The target was a PadR-family DNA-binding transcriptional regulator from Sulfobacillus, possibly one domain of it.

Target sequence: MKKEGLLMPNAMEPGRRYQTGKHLEAFILLFIYQQPMHGGAILKRLQDELPPVWIIDSGGVYRLLRDLENQGAVSSSWITEDQGAPKRFYRITDEGIERLKQWAAELRVRRNSMDLFLTWWEEANKSEE

Starting minibinder: SRSITMEDVEEMLKSEQGRRRFMRTMARILAARARGEEAERALAEELGLTPEDVETLLEGMYDFFFN

All structures and binding effects here were computed, and confirming them would take experiments.

A27V+Y62F was predicted to bind far worse than the starting design, which served as the initial reference. Binder Ala27, in helix 2, had rested against target Phe117, Trp120 and Trp121, while Tyr62, in helix 4, had hydrogen-bonded to the backbone of target Gln19. The variant could not be placed reliably. Valine may have crowded the rings, or the tyrosine hydroxyl may have been needed.

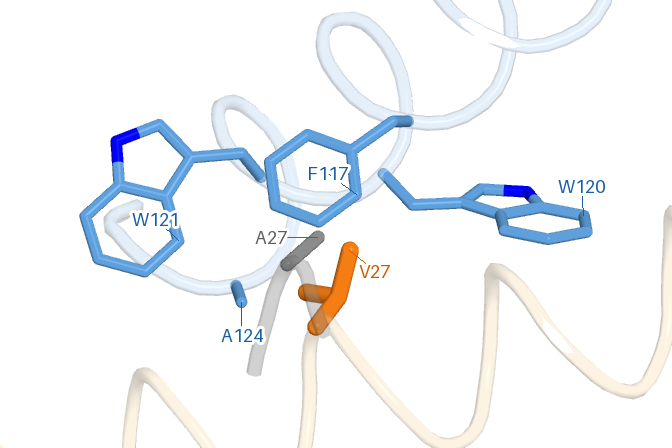
A27V beside target Phe117, Trp120 and Trp121, with the old side chain gray, the new one orange and target residues blue. Here and below, any dashes link polar atoms that lie close in one sampled model; the description keeps to bonds found in a majority of the models.

A27M+L30S scored far below the reference. Both original helix 2 residues had touched target Phe117 and Trp121, and no dependable complex emerged without them. Methionine was possibly too long for the alanine's space, and serine too small and polar to cover the aromatic surface.

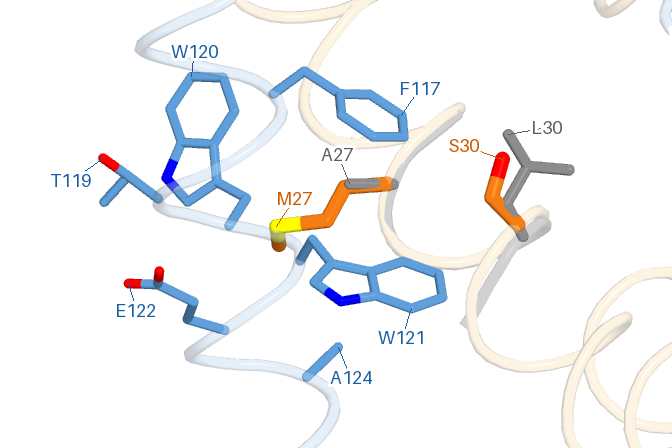
A27M+L30S laid onto the reference pose, near target Phe117, Trp120 and Trp121.

With A31V+E59K, the design was much less likely to bind, by the model. Binder Ala31 had met target Trp121, and Glu59, in helix 4, had met target Leu6. The new binding mode was uncertain, and either the added branching or the charge reversal could have been responsible.

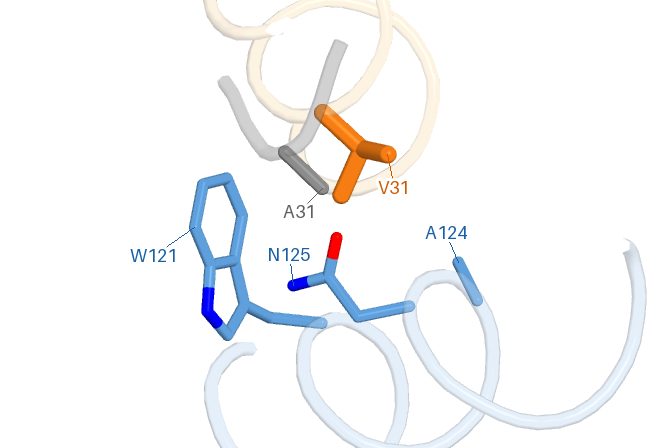
A31V with target Trp121, Ala124 and Asn125.

R28L+A31H was predicted to boost binding and became the reference. Where alanine had reached only target Trp121, binder His31 also touched Ala124, Asn125 and Glu128 and hydrogen-bonded to Asn125. Position 28 had no persistent contact before or after, so histidine's polar ring seemed the likelier contributor, though it was not tested alone. The gain came despite binder Ala27 and Leu30 losing target Trp121, and binder Leu58 losing target Leu7.

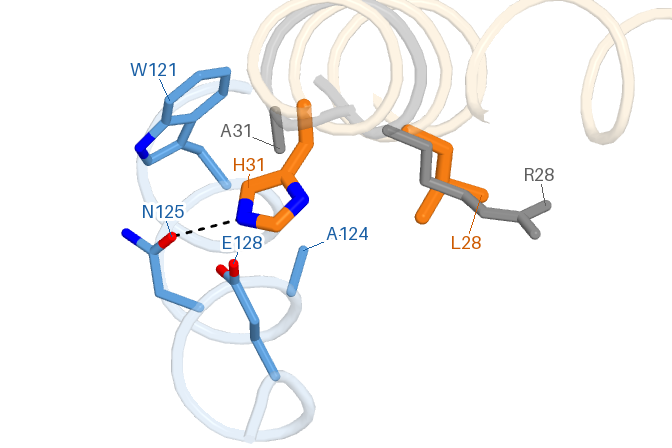
R28L+A31H with target Trp121, Ala124, Asn125 and Glu128.

A34I+F65S was predicted to diminish binding sharply. Binder Ala34 had only grazed target Met8 and Trp121, but Phe65, in helix 4, had lain against target Arg110 and Met114, its backbone hydrogen-bonded to the arginine. Losing that nonpolar bulk was a plausible cause, although the variant gave no trustworthy arrangement to inspect.

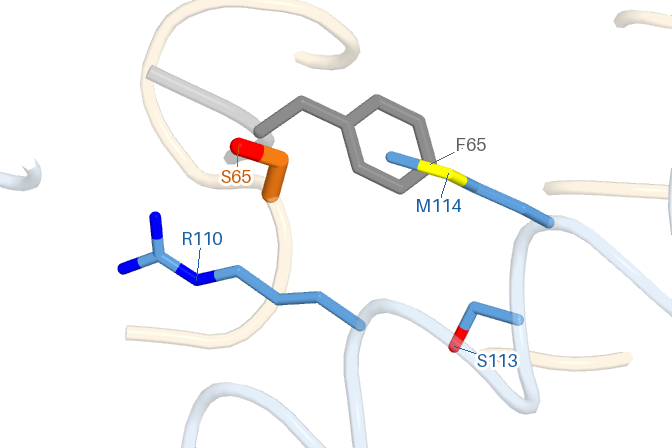
F65S laid onto the reference pose, near target Arg110, Ser113 and Met114.

For L30R+R33L, the prediction was much worse binding. Binder Leu30 had covered part of target Phe117, whereas Arg33 had no regular partner. The model found no convincing placement, perhaps because a charged side chain suited that hydrophobic patch poorly.

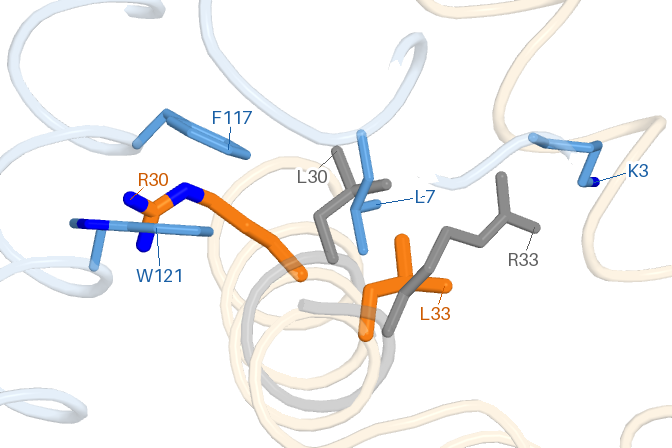
L30R+R33L laid onto the reference pose, near target Lys3, Leu7, Phe117 and Trp121.

A34W+N67T scored below the reference. Binder Trp34 made fuller contact with target Trp121 than alanine had. At the binder's C-terminus, Thr67 exchanged asparagine's hydrogen bond to the target Lys22 backbone for one between its own backbone and target Arg110. Binder Phe65 gained target Ser113, but Tyr62 lost its bond to target Gln19, and Phe66 its backbone pairing with target Lys22 and His23. Those lost bonds probably outweighed the additions.

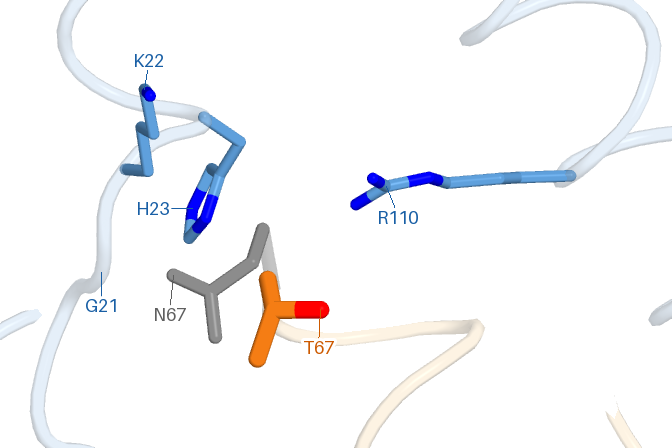
N67T with target Gly21, Lys22, His23 and Arg110.

By the model, H31L+F65W made binding far less likely. Leucine could not reproduce binder His31's hydrogen bond to target Asn125, and tryptophan may have been too bulky for phenylalanine's place beside target Arg110 and Met114. With the complex unresolved, neither explanation could be checked.

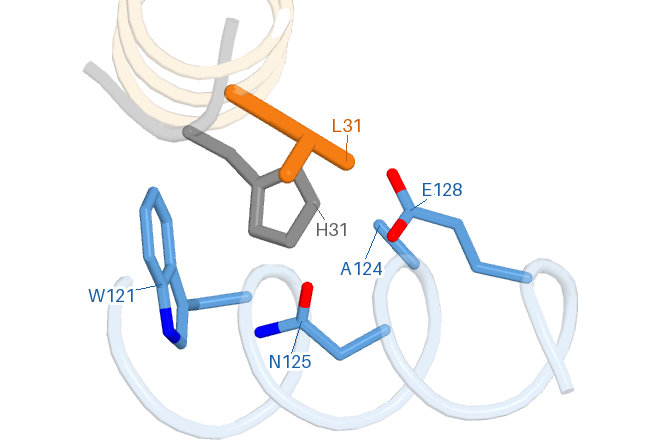
H31L with target Trp121, Ala124, Asn125 and Glu128.

A34E+F65M was predicted to bind better, and both changes were carried forward. Binder Glu34 leaned on target Trp121, which alanine had hardly reached. Binder Met65 kept the backbone bond to target Arg110 and the contact with Met114 but no longer lay against the arginine, while binder Phe64 gained target Met114. Longer reach at 34, a more flexible hydrophobic chain at 65, or both may have helped.

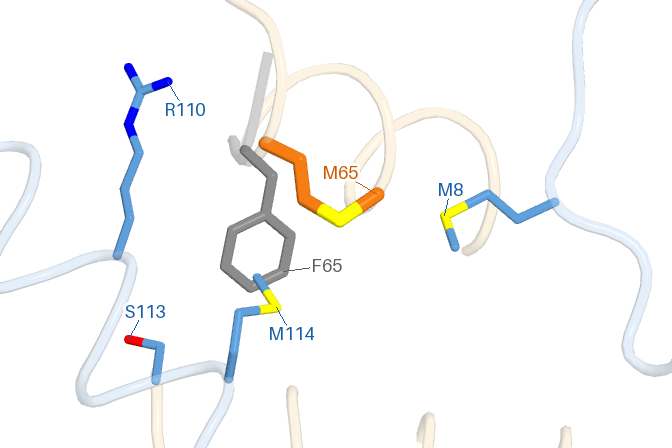
F65M with target Met8, Arg110, Ser113 and Met114.

L30W+F66S scored far below this new reference. Binder Phe66 had nestled among target Tyr18, His23 and Trp54, pairing its backbone with target Gly21, Lys22 and His23. No reliable complex remained. Serine removed a ring that probably positioned those bonds, and tryptophan may have overfilled leucine's space beside target Phe117.

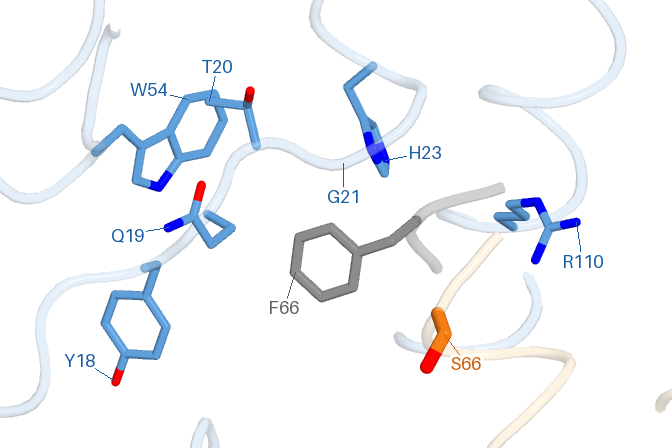
F66S with target Tyr18, Gly21, His23 and Trp54.

R24L+R35E greatly diminished predicted binding. In helix 2, binder Arg24 had lain against target Trp120, and Arg35 had formed a salt bridge with target Glu128. The variant's position was uncertain, but glutamate would be expected to repel Glu128, and leucine might have suited the tryptophan less well than a long cationic chain.

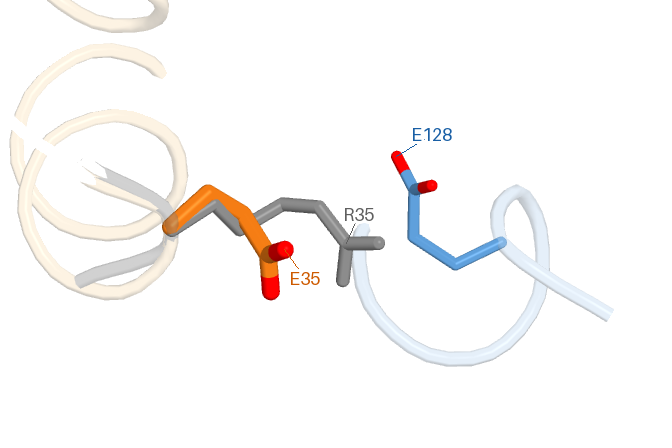
R35E laid onto the reference pose, near target Glu128.

Q17E left predicted binding essentially unchanged and was not kept. Neither glutamine nor glutamate at this helix 2 position engaged the target consistently, which fitted the indifference to added charge.

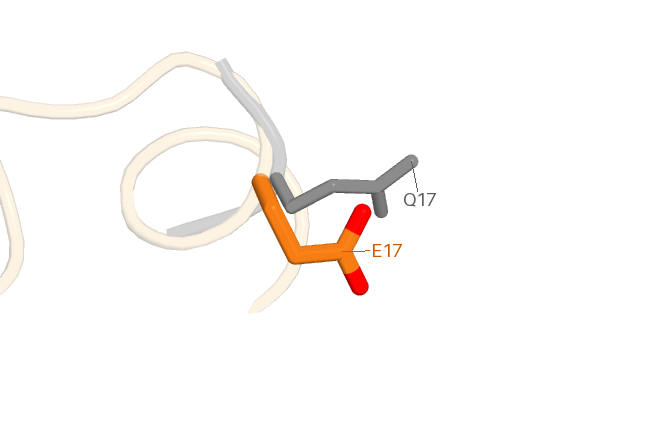
Q17E, with no target residue near enough to draw.

The M23I+R33S variant was much less likely to bind, by the model. Binder Met23, in helix 2, had spanned target Ser113, Met114, Phe117 and Trp120, while Arg33 had no lasting contact. The new contacts could not be established, but isoleucine's branch near the backbone may have fitted poorly where a pliable chain had lain.

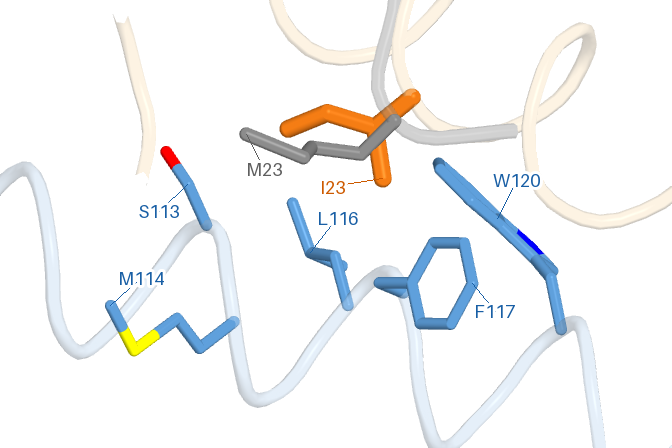
M23I with target Ser113, Met114, Phe117 and Trp120.

L43V scored above the reference and replaced it. Neither leucine nor valine at this position in binder helix 3 held a steady contact with the target, so contacts did not explain the gain. An adjustment within the binder's own fold was one possibility.

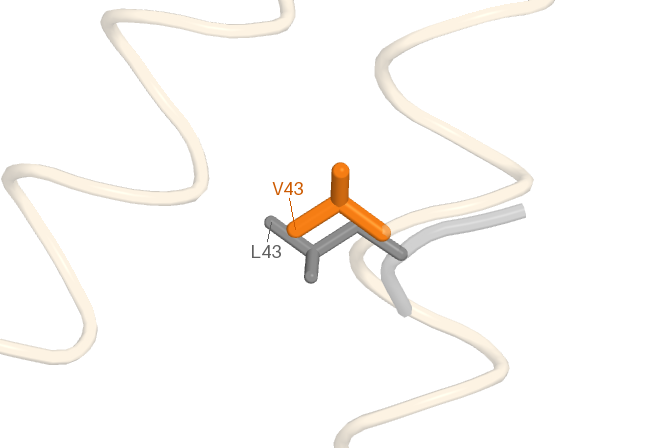
L43V, with no target residue near enough to draw.

M6Q+M65K was predicted to bind far worse. Binder Met6, in helix 1, had no regular target partner, whereas Met65 had touched target Met114 and bonded through its backbone to Arg110. No credible placement emerged. Lysine may have brought an unfavorable charge near that arginine, though glutamine could also have disturbed the fold.

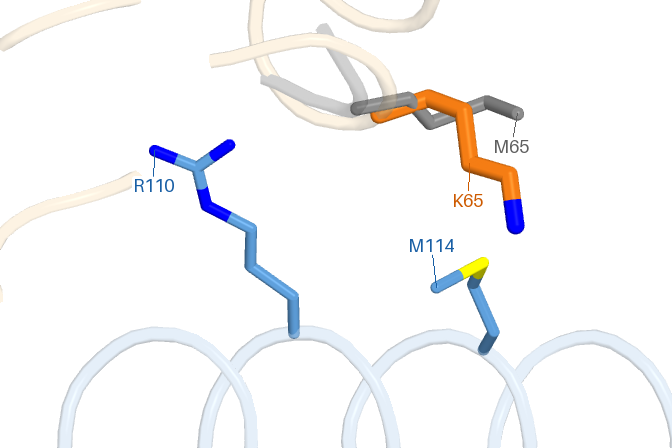
M65K laid onto the reference pose, near target Arg110 and Met114.

With M23W+F66W, predicted binding diminished steeply. Binder Met23 had sat against target Ser113 and Phe117, and Phe66 against target Tyr18, His23 and Trp54. The model could not settle on a complex, suggesting that at least one site lacked room for tryptophan.

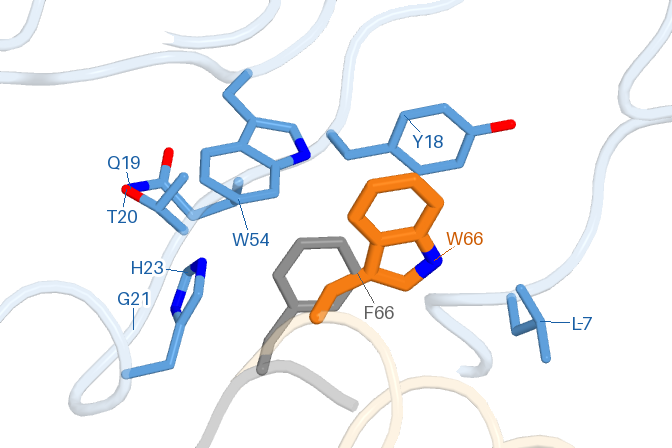
F66W laid onto the reference pose, near target Tyr18, His23 and Trp54.

M23F+R35N scored far below the reference. Binder Phe23 retained methionine's contacts with target Ser113 and Phe117 and added Met114, while Asn35 offered target Glu128 a hydrogen bond in place of the salt bridge. The lost charge pairing or the rigid ring at 23 could have accounted for the drop.

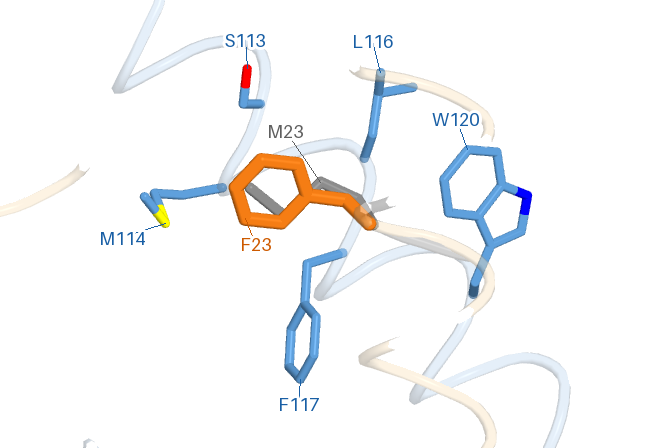
M23F with target Ser113, Met114 and Phe117.

S3P+H31V was predicted to bind worse. Binder position 3, in a loop, had no sustained target contact in either form. Binder Val31 still touched target Trp121, Ala124 and Asn125 but lacked histidine's hydrogen bond and its reach to target Glu128, which suggested that nonpolar contact alone was a poorer match here.

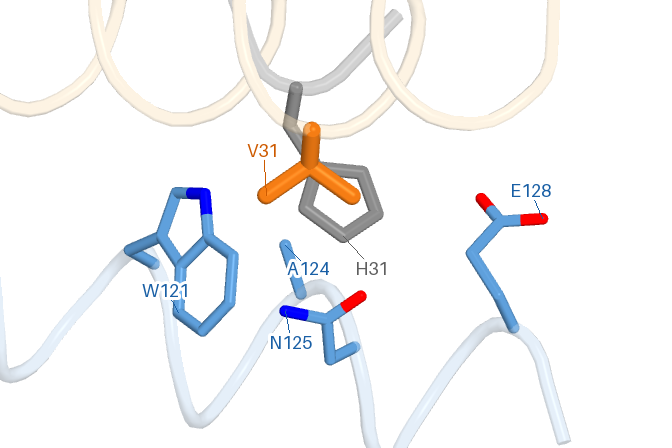
H31V with target Trp121, Ala124, Asn125 and Glu128.

The best design overall carried R28L+A31H+A34E+L43V+F65M. It was predicted to bind far better than the start, with a confidently modelled interface.

Final minibinder: SRSITMEDVEEMLKSEQGRRRFMRTMALILHARERGEEAERAVAEELGLTPEDVETLLEGMYDFMFN

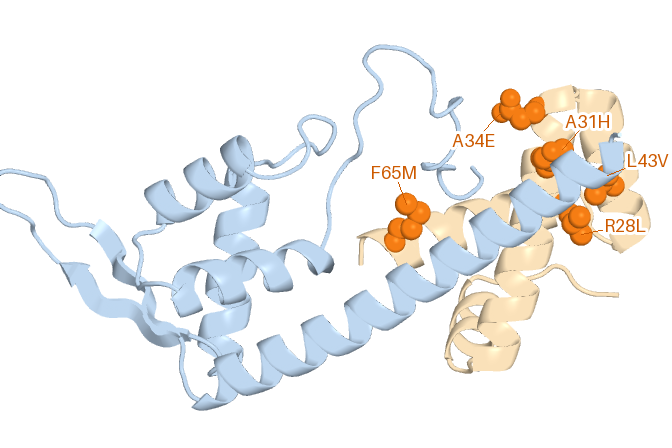
The final complex, with the target pale blue, the binder pale orange and side chains that differ from the start as orange spheres.

The predictions favored a binder that covered target Phe117 and Trp120 with nonpolar side chains of modest size: flexible Met23, small Ala27 and Leu30, supported by Met26 and Met61. Around that patch, the favored design set Arg24 against target Trp120 and Glu34 against target Trp121, with hydrogen-bonding His31 at target Asn125 and positive Arg35 opposite target Glu128.

At the binder's C-terminal end, they favored Phe64 and hydrophobic Met65 with backbone bonds to target Arg110, and the Phe66 ring among target Tyr18, His23 and Trp54. Binder Tyr62, Phe66 and Asn67 tied this segment to the target backbone through hydrogen bonds.

Because most changes came in pairs, individual preferences remained inferences. Within that limit, the predictions argued against branching or large rings at binder position 23, extra bulk at 27, polar or oversized residues at 30, 65 and 66, aliphatic replacements for His31, loss of the positive charge at 35, and disruption of the terminal hydrogen bonds.